The target is the TonB-dependent receptor plug domain-containing protein from Hymenobacter crusticola.

Target sequence: MAAAETEGSASLLRVTTVRGRILDEEGKPLIGATVLQKGSFYGVSTDAKGEYSLRVPANQPVTLQYGYGGYTDEEVHVKGGTTANMTLVPRQKEAKVKKHRWFIF

Starting minibinder sequence: SAREAIRRAIEKIEEEMEKNGIGFDSEGLKKYPFLNAYYNFLRLLLKQPGVEKIKISEEKLKEDLEKVKEEIEKNQ

Predicted starting complex, target first:
């Protein structure tokens, strides 16, 4: 799964780590959530504590994407070397705007 | 194409979940950490620009899908 370094023949590219924890609304760890840098094709998964560690380029801002089945995907913009904690919420059914059939009385 | 192969793998995981009564809530997915992580990875991968240019190993996809099935069997 997780890919290694990018890169390049441009050995000037440095990498750093973004770490964090992914929780649900009740503060429980979400195990097996995926964190992926936008534009890359590799990612990491959260462990039993809901924690993850992802290597990203050090000298540029990055966008992280978070996914957990049945939950809404999220994005954040971060700098490398920071902590990025995330609370995910369950995906709401598309029936939020229900058809007026609930007026069928 | 790579996009189609990834979609097919996602659909297969969803079929296995449905067949085995596995829900998408956090309680259902806690028992299946590999399935959960792999499913989420594939879904996010589809969102990436240039995904159609990825060289997909059909052998790797089949191996990972078998790991999903093995995890389900162990935890049923």
């Amino acid at each position: 799964m997780a890919a290694a370094e990018t890169e390049g023949s441009a050995s000037l590219l440095r990498v750093t780590t973004v770490r964090g924890r992914i929780l649900d609304e009740e503060g429980k760890p979400l195990i097996g959530a995926t964190v992926l840098q936008k534009g890359s094709f590799y990612g990491v998964s959260t462990d039993a504590k809901g924690e993850y560690s992802l290597r990203v380029p050090a000298n540029q801002p990055v966008t992280l994407q978070y996914g957990y089945g049945g939950y809404t995907d999220e994005e954040v913009h971060v700098k490398g070397g920071t902590t990025a904690n995330m609370t995910l919420v369950p995906r709401q059914k598309e029936a939020k705007v229900k058809k007026h059939r609930w007026f069928i009385f | 194409s790579a996009r189609e192969a990834i979609r097919r793998a996602i659909e297969k995981i969803e079929e296995e979940m449905e067949k085995n009564g596995i829900g998408f809530d956090s309680e259902g997915l806690k028992k299946y950490p590999f399935l959960n992580a792999y499913y989420n990875f594939l879904r996010l991968l589809l969102k990436q620009p240039g995904v159609e240019k990825i060289k997909i190993s059909e052998e790797k996809l089949k191996e990972d899908l078998e790991k999903v099935k093995e995890e389900i069997e162990k935890n049923q």

None of these binders has been made or tested, so every structure and binding effect is a prediction.

Step 1. In the starting design, the first baseline, binder L29 in helix 2 rests on target Y68 and G69. Binder N40 in helix 3 touches target G67 and Y68 and hydrogen-bonds to the backbone of G32, G67 and G69. What do L29W and N40S do together?

Result: Predicted affinity is higher, and the pair enters the baseline. W29 covers target G69 and G70, while S40 bonds to the backbone of Y68 and G69. Binder K30 gains a salt bridge to target D24, though binder F24 leaves the glycines. A broad indole ring may suit backbone exposed by glycine, but neither mutation is tested alone here.

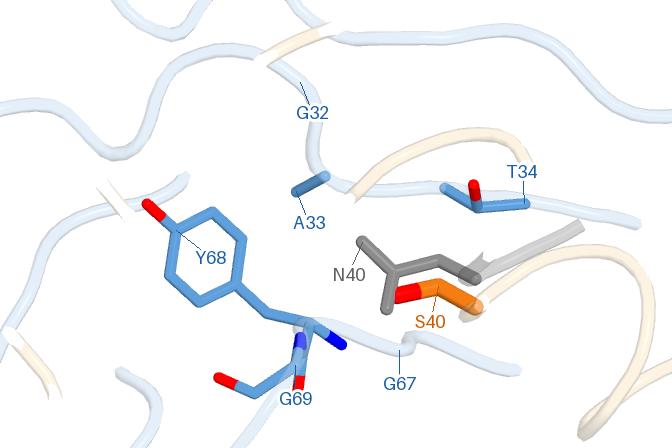
N40S near target G32 and G67 to G69, with the old side chain gray, the new one orange and target residues blue. The close-ups each come from a single predicted structure, whose polar contacts are dashed; the description keeps to bonds found in a majority of the models.

Step 2. Binder Q48, in the loop after helix 3, lies against target L36 and F41 and hydrogen-bonds to Q65 and the G39 backbone. How does Q48V fare?

Result: It is predicted to impair binding severely. Valine touches target G39 and F41 but forms neither hydrogen bond, so glutamine's reach and amide probably matter.

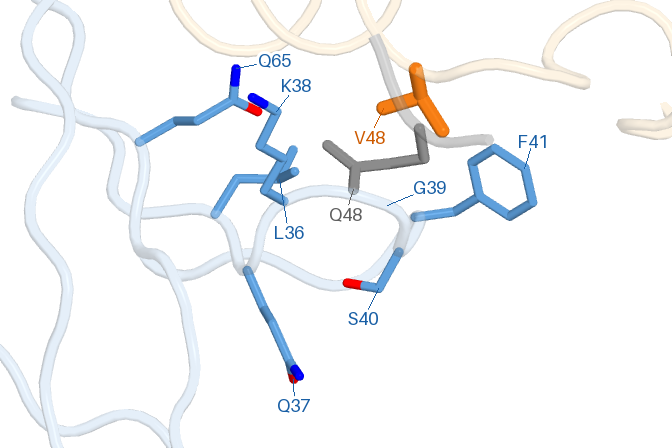
Q48V beside target L36, G39, F41 and Q65.

Step 3. Binder L44 in helix 3 contacts target strand residues T34, L36 and Q65 to G67, plus D73. Binder loop residue P49 grazes target F41. What follows from L44H with P49M?

Result: The pair is computed to be highly unfavorable, and the binder cannot be placed reliably. A polar ring may fit the leucine's site poorly, though P49M could contribute.

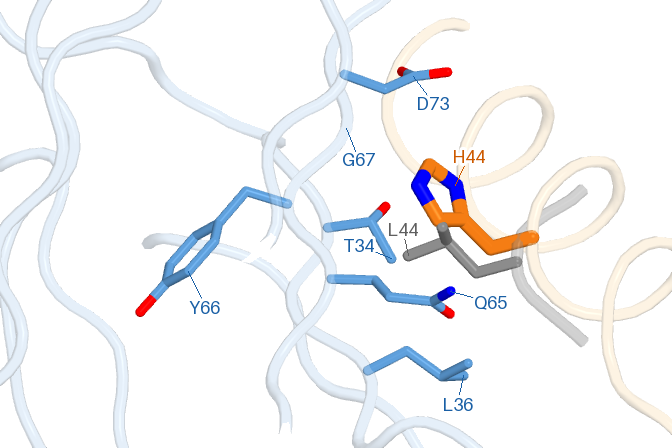
L44H with target T34, L36 and Q65 to G67.

Step 4. Binder Y32, in a loop, has no lasting target contact. Binder A37 in helix 3 sits on target G32 and uses its backbone to hydrogen-bond with G32 and T34. What is the effect of Y32D plus A37S?

Result: Predicted affinity is essentially unchanged, and the baseline stays. D32 also makes no lasting contact, while S37 keeps alanine's interactions, as expected for bonds made by the backbone.

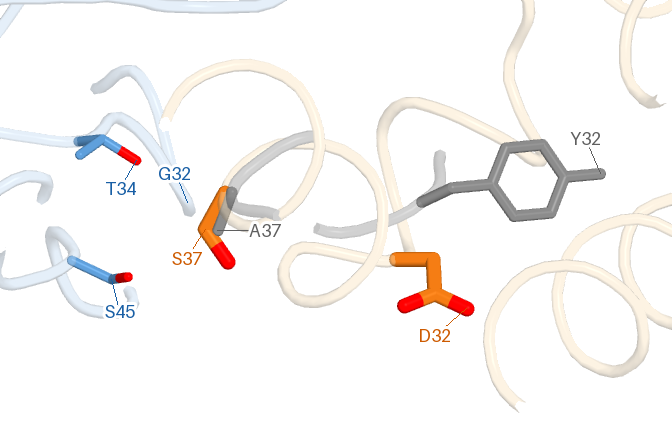
A37S and Y32D, with target G32, T34 and S45.

Step 5. Binder N36 in helix 3 lies against target Y68, hydrogen-bonding to it and to the G69 backbone. How does N36K compare?

Result: It is far inferior by the score. Lysine still touches Y68 but loses both bonds, and binder K30 loses its salt bridge. The short amide seems better placed for this target loop.

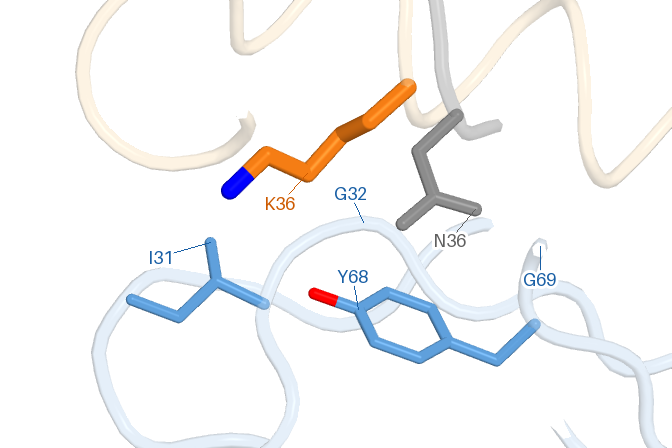
N36K beside target I31, G32, Y68 and G69.

Step 6. Binder L44 spans the target strands carrying L36 and Q65. What happens with L44V alone?

Result: The predicted effect is strongly negative, with no dependable binding pose. Valine is hydrophobic too, but it is shorter and less suited to helices, so leucine's length and shape likely matter.

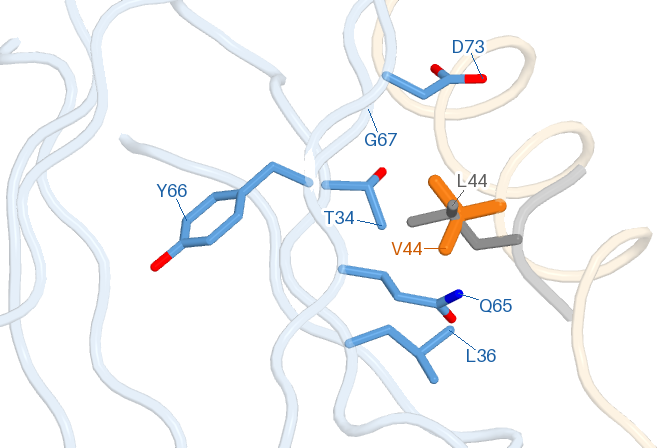
L44V facing target T34, L36 and Q65 to G67.

Step 7. Binder P49 only brushes target F41. What does P49G do?

Result: Predicted affinity is lower. Glycine has no lasting target contact, binder Q48 leaves target L36, and the K30 salt bridge disappears. Proline's rigidity may help position Q48.

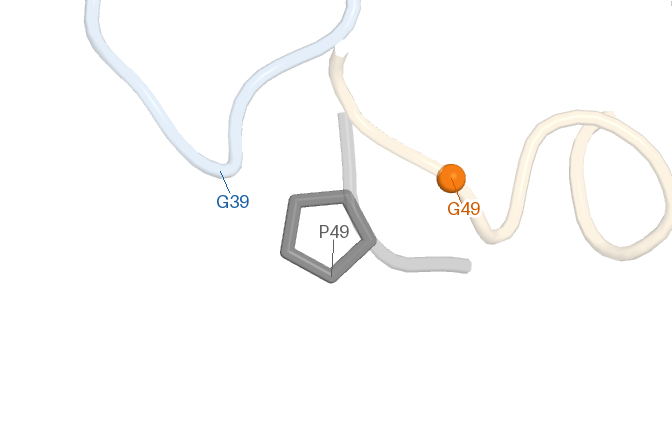
P49G near target G39.

Step 8. Binder loop residue I54 leans on target F41. Does I54M change anything?

Result: The mutation is computed to be about neutral and is not kept. Methionine meets the same ring, suggesting that either hydrophobic shape serves.

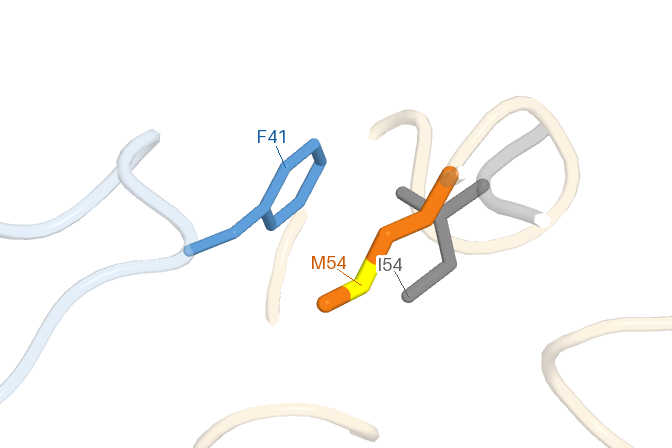
I54M next to target F41.

Step 9. In helix 3, binder F41 contacts target T34, F41 and Y42, while binder L44 covers the neighboring strands. How do F41G and L44S perform?

Result: Together they are predicted to impair binding greatly, leaving the binder's position uncertain. Removing both large side chains presumably strips away much of the hydrophobic contact, though their shares cannot be separated.

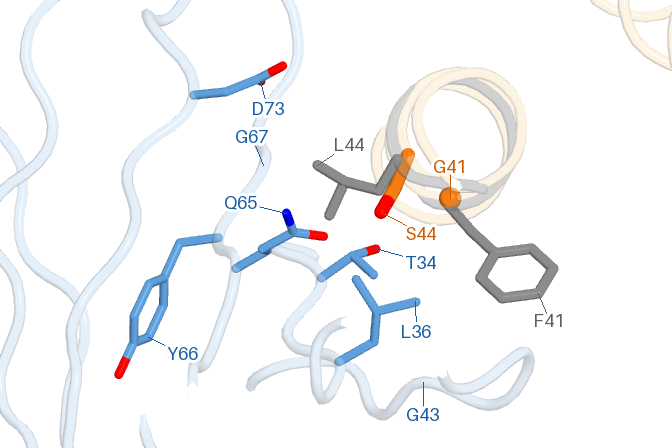
L44S and F41G, with target T34, L36, G43 and Q65 to G67.

Step 10. Binder A37 lies on target G32, with backbone bonds to G32 and T34. What does A37S do by itself?

Result: The predicted effect is positive, and S37 joins the baseline. Its contacts match alanine's, so they do not explain the gain. Y32D may have masked this benefit in step 4.

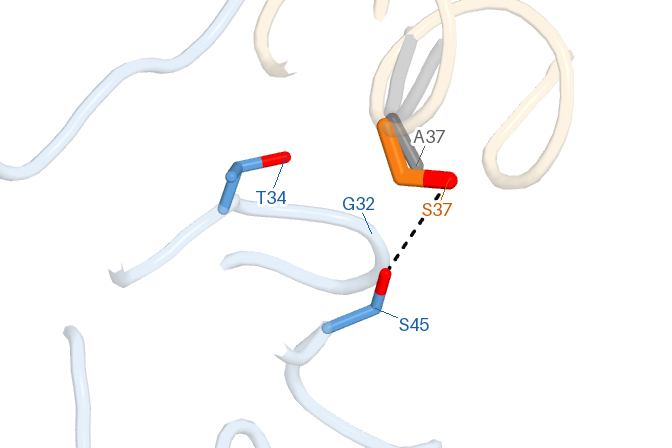
A37S beside target G32, T34 and S45.

Step 11. Binder R8 in helix 1 has no persistent target contact. How does R8K fare?

Result: It is about equal by the score and is not adopted. Lysine keeps the charge and likewise stays off the target.

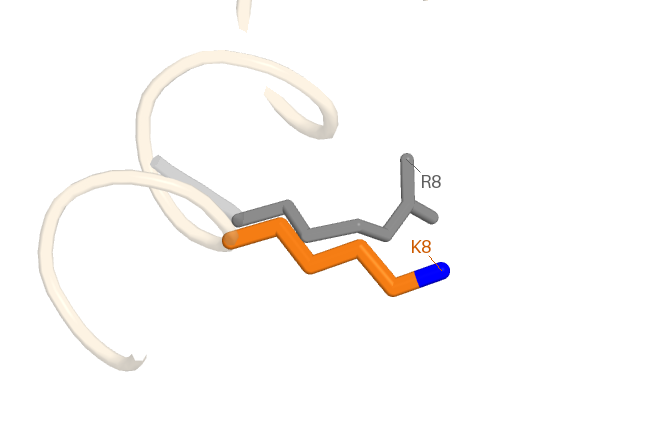
R8K, with no target residue near enough to draw.

Step 12. Binder loop residue V51 skims target F41. What comes of V51I?

Result: Predicted affinity hardly moves, so V51 remains. Isoleucine rests more fully on the ring, but that extra contact apparently adds little.

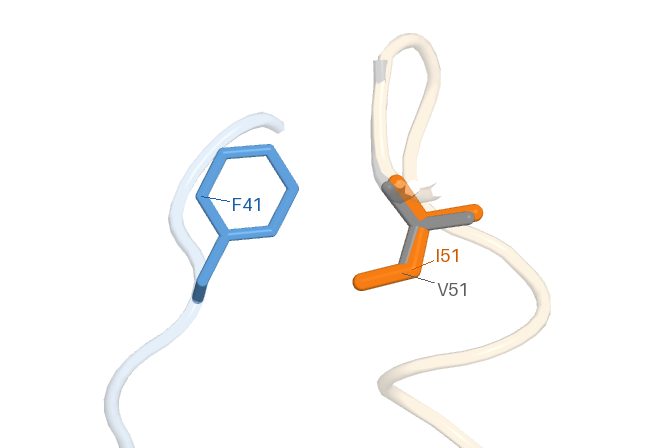
V51I beside target F41.

Step 13. Binder N36 touches target Y68 and bonds to the G69 backbone, while binder L44 contacts target T34, L36, Q65 and Y66. What do N36Q and L44A do?

Result: The combination is computed to be very unfavorable, and no trustworthy pose emerges. Shortening L44 could suffice, given step 6, but the longer amide at position 36 may also fit badly.

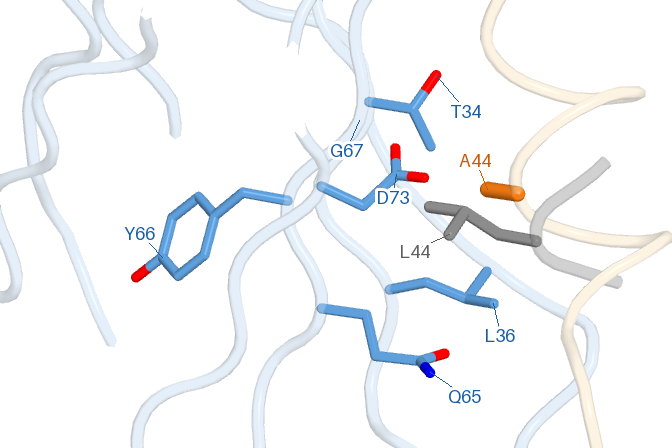
L44A facing target T34, L36, Q65 and Y66.

Step 14. Binder K30 in helix 2 forms a salt bridge with target D24, lies against Y68 and hydrogen-bonds to Y71. Binder V51 lightly touches target F41. How does K30M with V51W compare?

Result: Predicted affinity is much lower, and the binder shifts. M30 only grazes target P29 and Y68, and W51 finds no lasting contact. Losing lysine's charged tip is a plausible cause, although the bulky tryptophan could share responsibility.

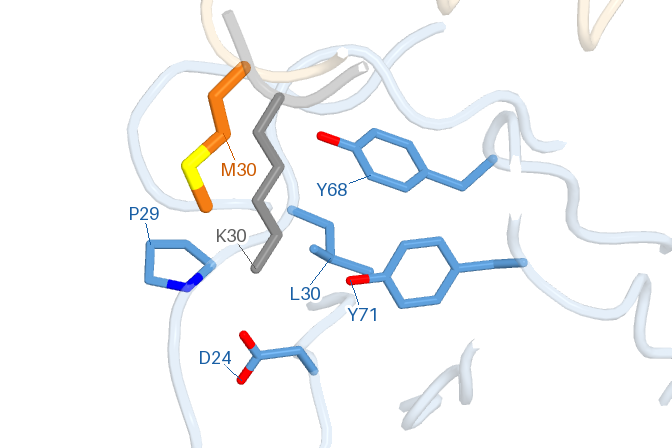
K30M near target D24, P29, Y68 and Y71.

Step 15. Binder F41 nestles against target T34, L36 and F41 to G43, and binder loop residue G50 brushes target F41. What is the effect of F41Q plus G50L?

Result: The pair is markedly inferior by the score. Q41 only skims target T34, L50 still just brushes target F41, and binder Q48 loses that ring. Glutamine probably cannot replace the aromatic surface, though leucine may also strain the loop.

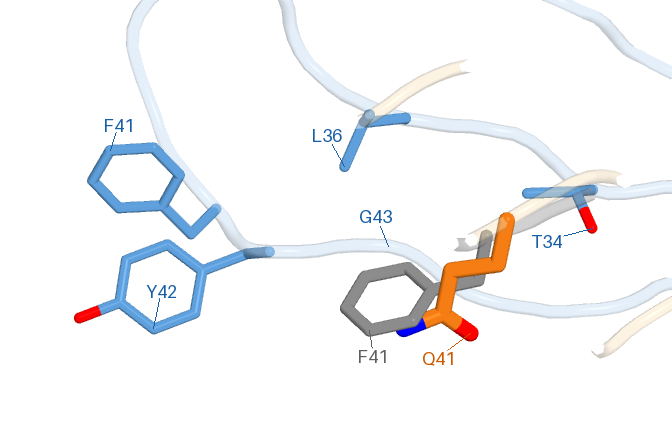
F41Q with target T34, L36, F41, Y42 and G43.

Step 16. Binder S40 touches target G67 and hydrogen-bonds to the G69 backbone. What does S40N, a return to the starting residue, do?

Result: It is predicted to improve binding and enters the baseline. N40 lies against target G67 and Y68 without that bond, while binder F41 and L44 lose some strand contacts. Better coverage of Y68 may help, but the contacts do not clearly explain the gain. The result hints that L29W drove step 1.

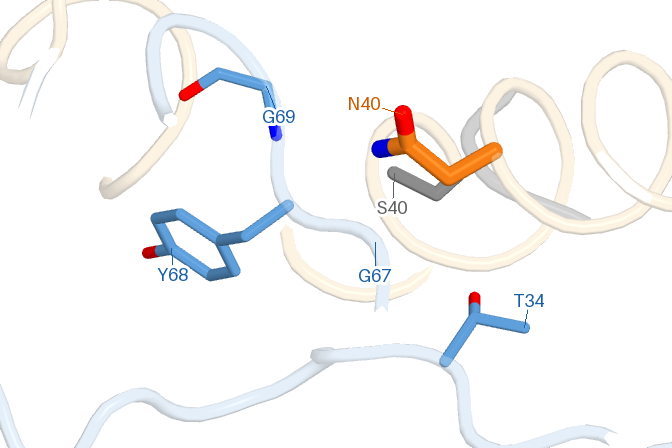
S40N beside target G67, Y68 and G69.

Step 17. Binder F41 now contacts target L36 and F41 to G43, and binder L44 rests on target Q65. How do F41L and L44K perform?

Result: Their predicted effect is sharply negative. L41 touches only target T34 and L36. K44 reaches L36 and Q65 and pairs with D73, but binder R43 and K47 lose their salt bridges to that aspartate. The new charge seems to displace existing partners, and the lost aromatic contact may add to the cost.

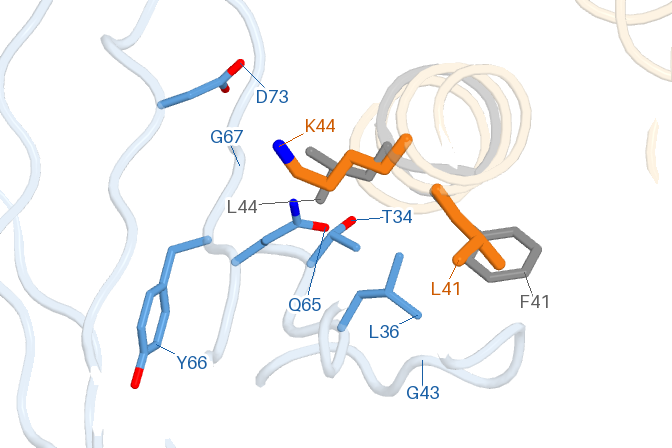
L44K and F41L, with target T34, L36, Q65 and D73.

The best design comes from step 16 and differs from the start by L29W and A37S. Its predicted affinity is far higher, and its interface is modelled with confidence.

Final sequence: SAREAIRRAIEKIEEEMEKNGIGFDSEGWKKYPFLNSYYNFLRLLLKQPGVEKIKISEEKLKEDLEKVKEEIEKNQ

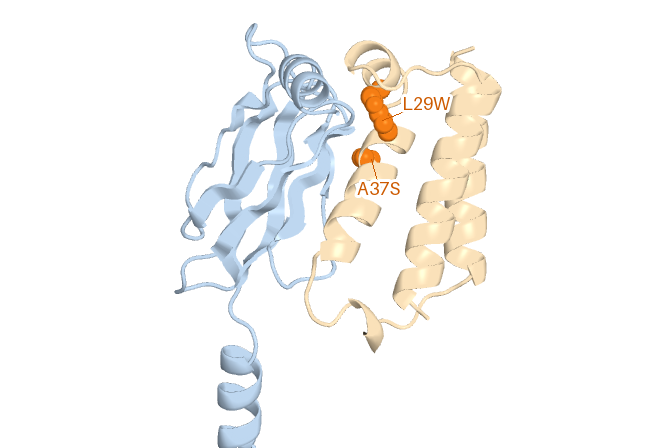
The final complex, with the target pale blue, the binder pale orange and side chains that differ from the start as orange spheres.

The predictions favor a binder whose helix 3 presents leucine at 44 to the target's strands and phenylalanine at 41 to target L36, F41 and Y42. They favor small serine at binder position 37 against target G32, and asparagines at 36 and 40 along target G67 to G69, with tryptophan at 29 over G69. In the adjoining binder loop, Q48 supplies hydrogen bonds and P49 probably steadies it. Positive charges at binder positions 30, 43 and 47 meet target D24 and D73, although 43 and 47 are never varied.

The changes to avoid on these predictions are valine at 44 or 48, lysine at 36 and glycine at 49. Other replacements of binder L44, and those of F41 and K30, also look costly, but occur only in pairs. Conservative swaps at binder positions 8, 51 and 54 make little computed difference.